A lysine on one strand of the target, an ArsR family transcriptional regulator from Pseudomonadota, meets all three binding loops (CDRs) of the starting nanobody. Every structure and binding effect here is computed, not measured.

Target: MNTTLTQTQAIDAAIASLDGAFFKALCEPPRVAVLKRVMQLGRADITEIAAELPQERSVVSRHLQVLLEAGIVRASKIGRQVFYEVDGPAIIQRLEAILHHTRMCCRG

Starting nanobody: QVQLQESGGGLVQPGGSLRLSCAASGFNFGRYILSWVRQAPEKGLEWVSTINAYGNDAYYKDSVKGRFTVSRDNAKNTLYLQMNSLKPEDAAQYYCAREGAGDDYDDDPYYDLRGQGTQVTVSS

Predicted complex (target, then binder):
């Protein structure tokens, strides 16, 4: 009884760790270009991020929001400006969870 | 399915207190900057308070500093506004709002999601 329930729990956890929103956020080259700008700048507002990108500011804003929702970037407001930066710890935590649950359910 | 729902409004006497709650669903709550805004009859929206996604930085309209406290519980997907020493001028419909990345032609903050509001009435 517990072994079957535990195996089902391990499979469900492994599938949940393969968060579709995270992978979908990284599947579009224009959005990866936005992410690269954030990585290059370290911490930047949307004006700085968009300055050397071919996309219009509103498109860059939508890409940032997808990256924010997926947990790849984080935002903070100082005064009237919103700044973005890569959320390295959150990305690492996600990748570690994927590795952990994969090893628990799927050794072969 | 993406929504914000305010609660906790009511009728209080001047000097009284209320605690508003805003329940969020359908989005990754802990990633977003959130604000309280309010609207009195026949007036525009007035910004009240903002709290950053990671909880430590909060900003307040000058007229509510020291009386209102914004907080969030990301584990419960809930935003709070503790309102103390309420005055008649605080009476309004209160809304929680999610900050969006809006167009830069506008000096005002851009909110891409807002609840239906909860009424705060202050009368003797």
């Amino acid at each position: 009884m517990n072994t079957t329930l535990t195996q089902t729990q391990a499979i469900d956890a492994a599938i949940a760790s393969l968060d579709g929103a995270f992978f979908k956020a990284l599947c579009e080259p224009p959005r990866v270009a936005v992410l690269k700008r954030v990585m290059q700048l370290g911490r930047a507002d949307i004006t700085e991020i968009a300055a050397e990108l071919p996309q219009e500011r509103s498109v860059v804003s939508r890409h940032l929001q997808v990256l924010l929702e997926a947990g790849i970037v984080r935002a903070s407001k100082i005064g009237r400006q919103v700044f973005y930066e890569v959320d390295g710890p959150a990305i690492i935590q996600r990748l570690e969870a994927i590795l952990h649950h994969t090893r628990m359910c799927c050794r072969g | 399915q993406v929504q914000l729902q305010e609660s906790g409004g009511g009728l209080v006497q001047p000097g009284g207190s209320l605690r508003l709650s805003c329940a969020a669903s359908g989005f990754n709550f802990g990633r977003y900057i959130l604000s309280w805004v309010r609207q009195a009859p026949e007036k525009g929206l007035e910004w009240v308070s903002t709290i950053n996604a990671y909880g430590n930085d909060a900003y307040y309209k000058d007229s509510v500093k020291g009386r209102f406290t914004v907080s969030r519980d990301n584990a419960k997907n809930t935003l709070y506004l503790q309102m103390n020493s309420l005055k008649p001028e605080d009476a309004a419909q209160y809304y929680c709002a999610r900050e969006g990345a809006g167009d830069d032609y506008d000096d005002d903050p851009y909110y891409d999601l807002r609840g239906q509001g909860t009424q705060v009435t202050v009368s003797s």

That lysine is Lys77, with each chain numbered sequentially. Substituted residues always belong to the nanobody, and the partners they touch to the target.

## Trial 1

What does Arg31Ile/Gly102Trp/Asp107Gln do? Arg31 in CDR1 hydrogen-bonds to the backbones of Leu68 and Val73 and forms a salt bridge with Asp87. In CDR3, Gly102 grazes Arg57, and Asp107 grazes Arg80.

Predicted affinity is far lower, with no reliable pose, so the starting design remains the current lead. Isoleucine cannot make arginine's polar bonds, which may contribute.

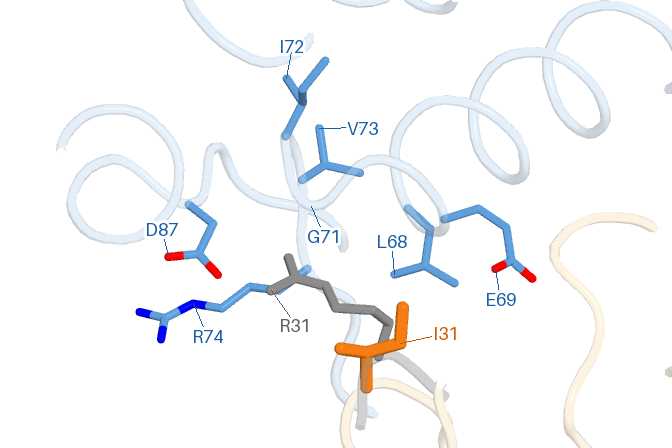
Arg31Ile near target Leu68, Val73 and Asp87, with the old side chain gray, the new orange and target residues blue. Here and below, any dashes link polar atoms that lie close in one sampled model; the discussion ignores those that don't recur across predictions.

## Trial 2

How does Tyr32Ala/Tyr59Arg/Asp112Ser fare? The original residues hydrogen-bond to Glu69, the Lys77 backbone and Gln65, respectively.

The calculation strongly disfavors it. All three bonds are at risk, as is Tyr32's packing against Leu68.

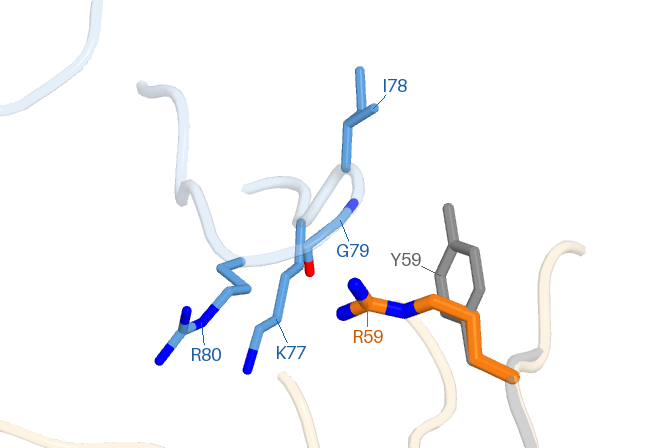
Tyr59Arg overlaid on the earlier pose, near target Lys77.

## Trial 3

What about Arg31Trp/Ala53Trp/Asp104Glu? Arg31 pairs with Asp87, Ala53 in CDR2 brushes Ala75, and Asp104 in CDR3 lacks a steady partner.

A much weaker binder is expected. Tryptophan forfeits the salt bridge, and two large rings may crowd the interface.

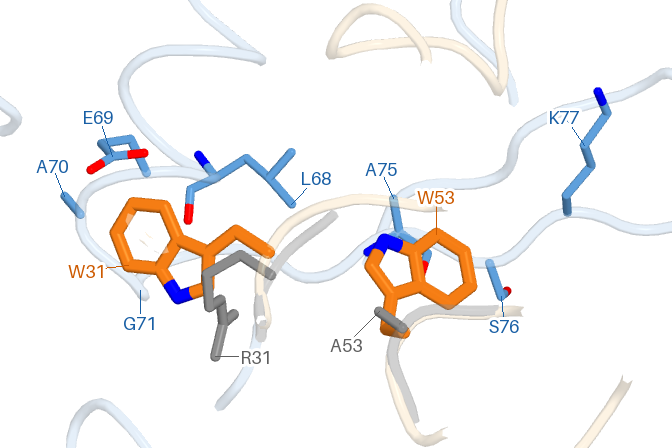
Arg31Trp/Ala53Trp overlaid on the earlier pose, near target Leu68 and Ala75.

## Trial 4

What follows from Arg31Glu/Ile33His/Thr50Asp? Near Arg31's salt bridge, Ile33 rests against Ala75, Ser76, Lys77 and Val82, while Thr50 just reaches Lys77.

Binding is far less likely, by the model. Glutamate may repel target Asp87, and polar histidine may pack less well than isoleucine.

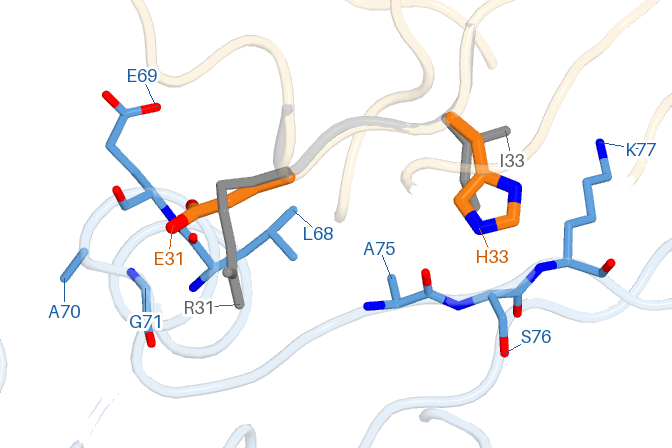
Arg31Glu/Ile33His overlaid on the earlier pose, near target Leu68 and Lys77.

## Trial 5

How does CDR3 respond to Ala101Glu/Gly102Gln? Ala101's backbone hydrogen-bonds to Ser61, and Gly102 skims Arg57.

The pair is predicted to impair binding severely. Longer side chains might displace the loop from the target helix, though no dependable pose shows this.

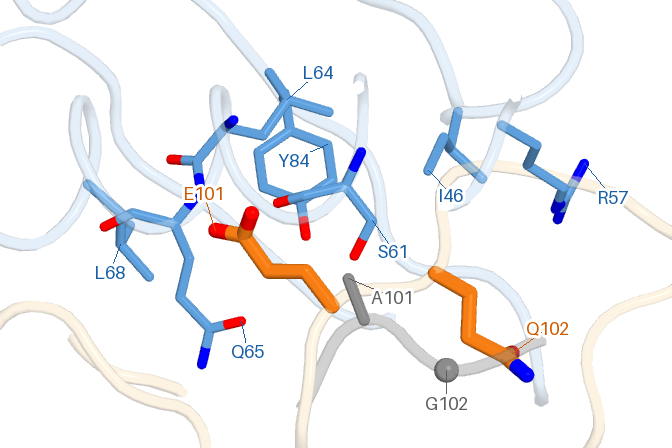
Ala101Glu/Gly102Gln overlaid on the earlier pose, near target Arg57 and Ser61.

## Trial 6

What happens with Ala101Leu/Asp104Glu/Asp112Phe? Ala101 bonds to Ser61 and Asp112 to Gln65, while Asp104 is unengaged.

Predicted affinity falls sharply. Phenylalanine cannot keep the Gln65 bond, and room at position 101 may be limited.

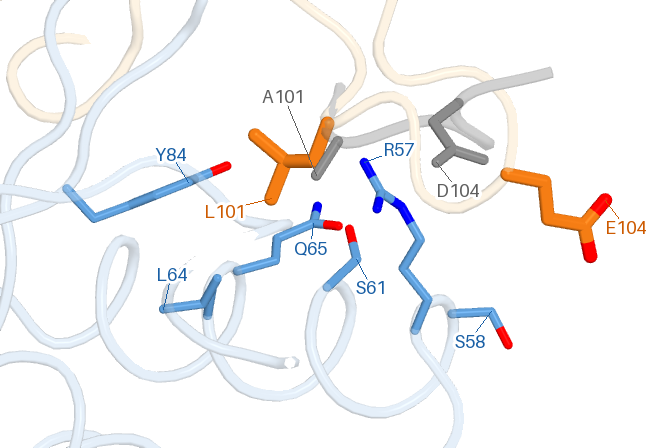
Ala101Leu/Asp104Glu near target Arg57, Ser61 and Gln65.

## Trial 7

What comes of Phe27Trp/Tyr32Ser/Asn52Tyr? Phe27 brushes Glu69, Tyr32 contacts Leu68 and Glu69, and Asn52 in CDR2 lies against Ser76 and bonds to the Lys77 backbone.

This variant is heavily disfavored by the calculation. Serine probably lacks tyrosine's reach, and a ring may fit poorly where the small amide sits.

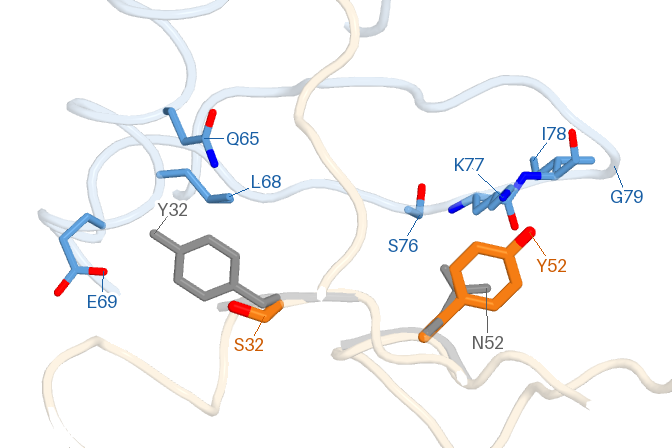
Tyr32Ser/Asn52Tyr overlaid on the earlier pose, near target Glu69 and Lys77.

## Trial 8

What does Asn52Val/Tyr59Leu/Asp104Tyr change? Asn52 and Tyr59 both hydrogen-bond to the Lys77 backbone, whereas Asp104 has no regular contact.

It is expected to bind much more weakly. Neither valine nor leucine has a polar side chain, so that target backbone may be left unpartnered.

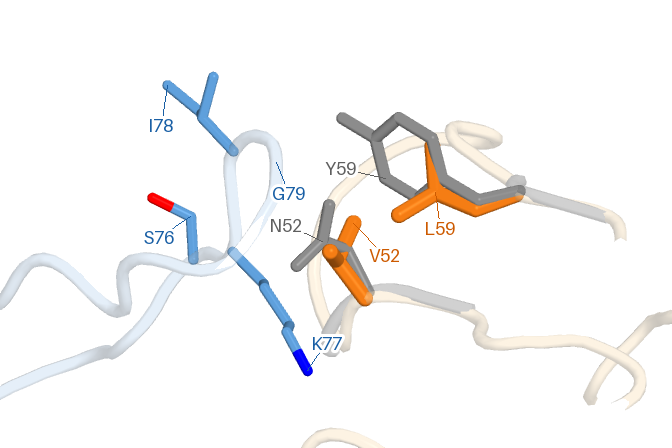
Asn52Val/Tyr59Leu overlaid on the earlier pose, near target Ser76 and Lys77.

## Trial 9

And Asn52Phe/Tyr54Val/Gly102Phe? Asn52 holds the Lys77 backbone, Tyr54 leans on Arg74, and Gly102 lightly meets Arg57.

The model makes binding far less likely. Losing the amide at 52 is again plausible, but it cannot be separated from the other substitutions.

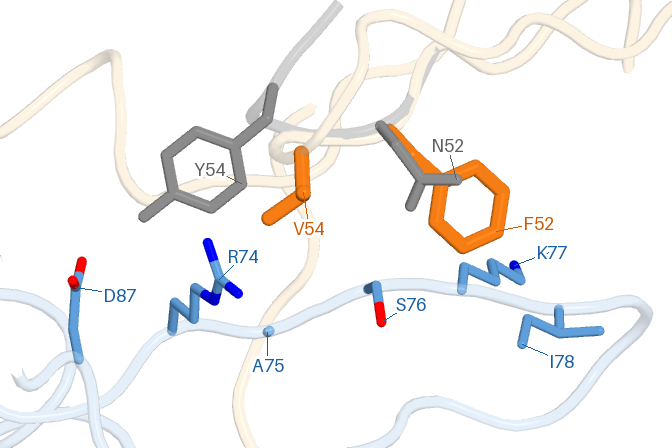
Asn52Phe/Tyr54Val overlaid on the earlier pose, near target Arg74 and Lys77.

## Trial 10

How does Arg31His/Gly100Tyr compare? Arg31 sits against Leu68 and Gly71 and pairs with Asp87, while Gly100 in CDR3 grazes Gln65.

Predicted affinity is much lower. Histidine, shorter and mostly uncharged, probably cannot reproduce arginine's bonds, and replacing glycine may also constrain CDR3.

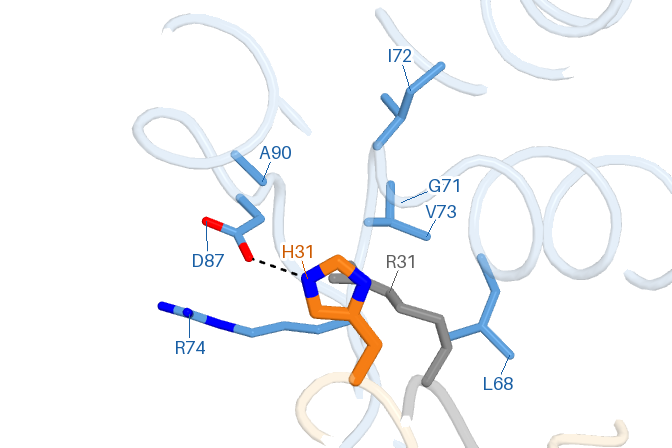
Arg31His near target Leu68, Val73 and Asp87.

## Trial 11

What is the effect of Ile33Trp/Ala101Phe/Asp104His? Ile33 covers the strand around Ser76, Ala101 bonds to Ser61, and Asp104 has no lasting partner.

The set is predicted to impair binding greatly. Aromatic bulk at two close contacts could hold the surfaces apart.

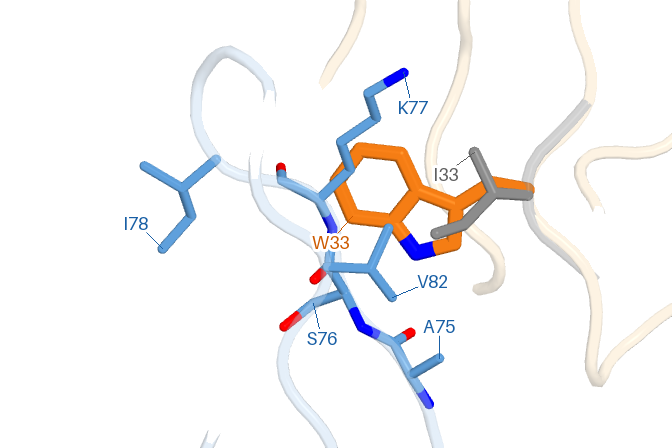
Ile33Trp overlaid on the earlier pose, near target Ala75, Lys77 and Val82.

## Trial 12

What about Asn28Asp/Asp112Tyr? Asn28 in CDR1 hydrogen-bonds with Glu69, and Asp112 with Gln65.

The calculation strongly disfavors the pair. Aspartate may be repelled by target Glu69, while tyrosine may be too large beside Gln65.

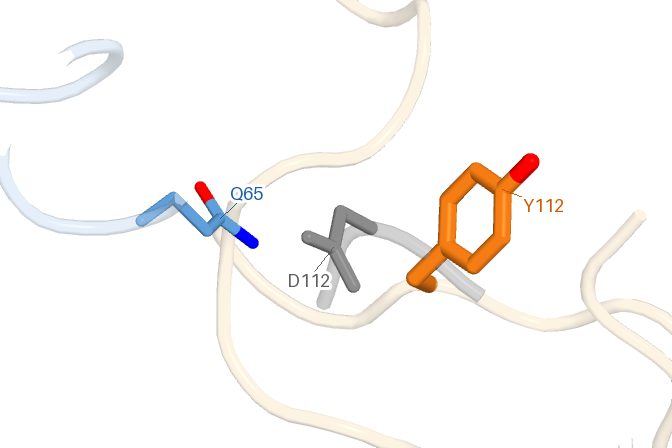
Asp112Tyr overlaid on the earlier pose, near target Gln65.

## Trial 13

How does Tyr32Ile/Asn52Gly/Arg98His perform? Tyr32 bonds to Glu69 and Asn52 to the Lys77 backbone, while Arg98 in CDR3 skims Gln65.

A far weaker binder is expected, possibly because both hydrogen-bonding groups disappear. Like every variant so far, it has no trustworthy pose, so these explanations are tentative and the current lead is unchanged.

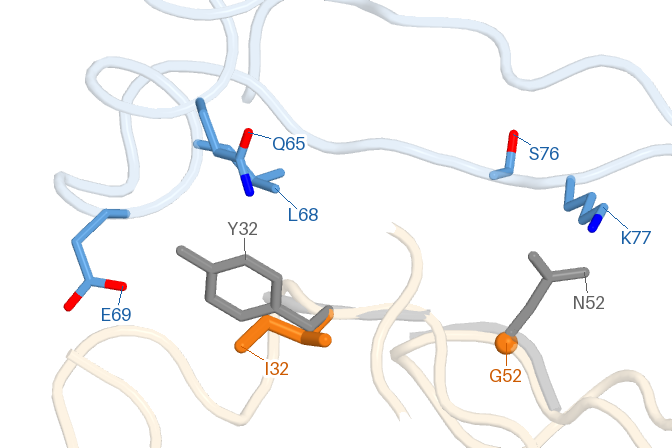
Tyr32Ile/Asn52Gly overlaid on the earlier pose, near target Glu69 and Lys77.

## Trial 14

What does Asn52Gln/Asp103Asn do? Asn52 contacts Ser76 and Lys77, and Asp103 in CDR3 touches nothing consistently.

Predicted affinity is higher, and this becomes the current lead. Gln52 keeps the Lys77 backbone bond with less packing, and Asn103 brushes Arg57. Binder Tyr59 and Asp112 lose their hydrogen bonds, suggesting that neither bond is essential. Retaining an amide may explain why Gln52 is tolerated, but the contacts do not explain the gain.

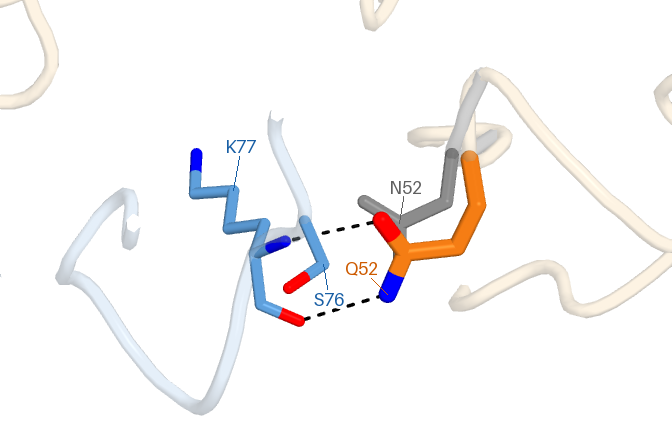
Asn52Gln near target Ser76 and Lys77.

## Trial 15

What follows from Tyr54Asp/Gly100Glu/Asp104Phe? In the current lead, Tyr54 rests on Arg74 and bonds to Asp87, Gly100 grazes Val82 and Tyr84, and Asp104 grazes Arg57 and Ser58.

It is predicted to impair binding and is not kept. Asp54 has no steady contact, while Glu100 and Phe104 only skim the target. Binder Ala101 shifts from target Ser61 to Gln65, and binder Tyr59 and Gly102 gain hydrogen bonds. Rearrangement of CDR3 may outweigh those gains.

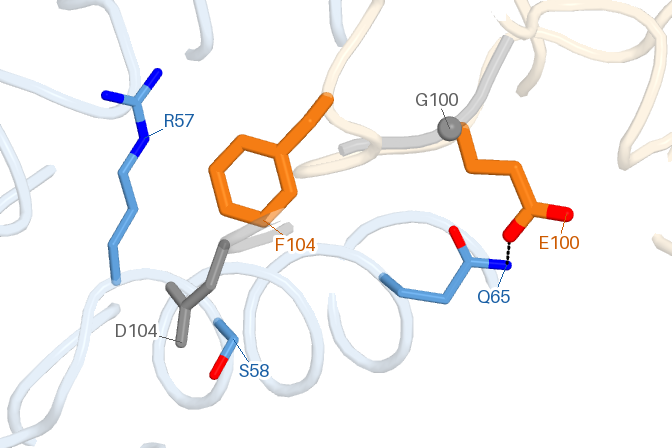
Gly100Glu/Asp104Phe near target Arg57, Ser58 and Gln65, with the old binder overlaid on the new pose.

## Trial 16

How does CDR3 take Glu99Gln/Gly102Leu/Asp108Glu? Glu99 forms a salt bridge with Lys77, Gly102 just reaches Ile46 and Ser61, and Asp108 is unengaged.

The calculation favors this variant, making it the current lead. Gln99 hydrogen-bonds to Lys77 and lies against it and Val82, Leu102 settles onto Ile46 and Ser61, and Glu108 stays free. Binder Asn103 now bonds to target Asp45 and the Val82 backbone and touches Gln81. Added nonpolar packing and hydrogen bonds plausibly more than repay the lost salt bridge.

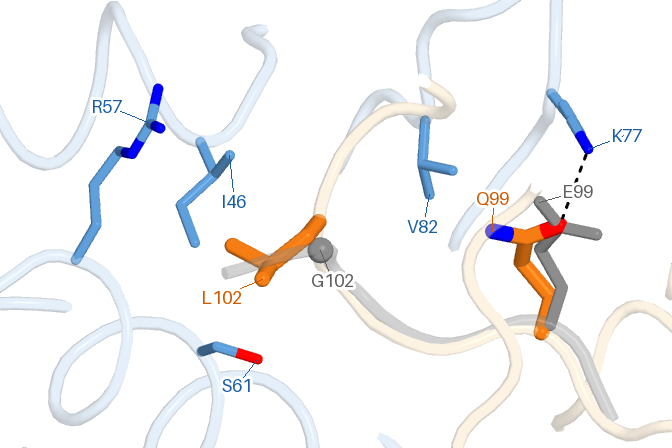
Glu99Gln/Gly102Leu near target Ile46, Ser61, Lys77 and Val82.

## Trial 17

What happens with Tyr54Asp/Asn56Gly/Tyr110Asp? Tyr54 lies against Arg74, while Asn56 in CDR2 and Tyr110 in CDR3 have no stable partners.

This is expected to be a stronger binder and becomes the current lead. None of the new residues steadily touches the target, so contacts leave the gain unexplained. Tyr54Asp also appears in disfavored trial 15, so its own effect is unresolved.

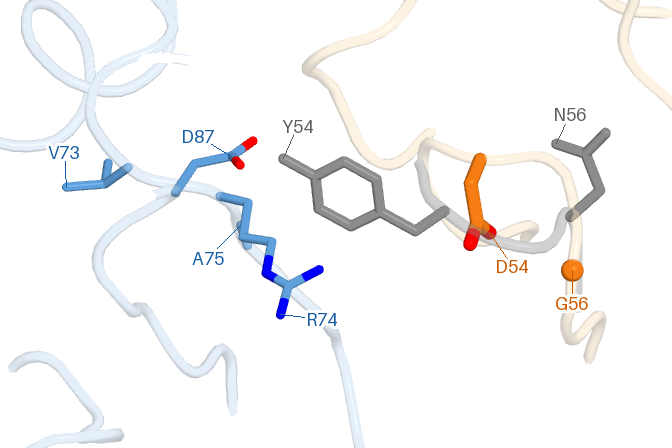
Tyr54Asp/Asn56Gly near target Arg74 and Asp87.

## What does this target want?

The best design combines trials 14, 16 and 17, and its predicted affinity is far higher than the starting design's.

Final nanobody: QVQLQESGGGLVQPGGSLRLSCAASGFNFGRYILSWVRQAPEKGLEWVSTIQADGGDAYYKDSVKGRFTVSRDNAKNTLYLQMNSLKPEDAAQYYCARQGALNDYDDEPDYDLRGQGTQVTVSS

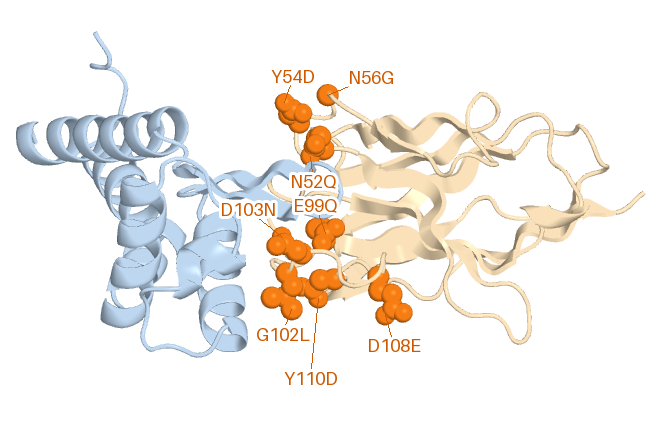
The final complex, with the target pale blue, the binder pale orange and side chains changed from the start as orange spheres.

The predictions favor keeping the CDR1 contacts: Arg31 for target Asp87 and nearby backbone, Asn28 and Tyr32 for target Glu69, and aliphatic Ile33 against the strand. Around target Lys77, they favor amides at binder positions 52 and 99. In the confidently modelled final complex, binder Asp104 supplies a salt bridge to that lysine and a backbone bond to target Arg80, and binder Asp112 again bonds to Gln65.

CDR3 appears best served by small Ala101 against target Ser61, Gln65 and Tyr84, nonpolar Leu102 against target Ile46, and neutral Asn103 beside target Asp45. The predictions disfavor combinations that replace Arg31 or Tyr32, remove the amide at 52, or enlarge positions 33, 100 or 101. Because no substitution is tested alone, each of these preferences remains an inference.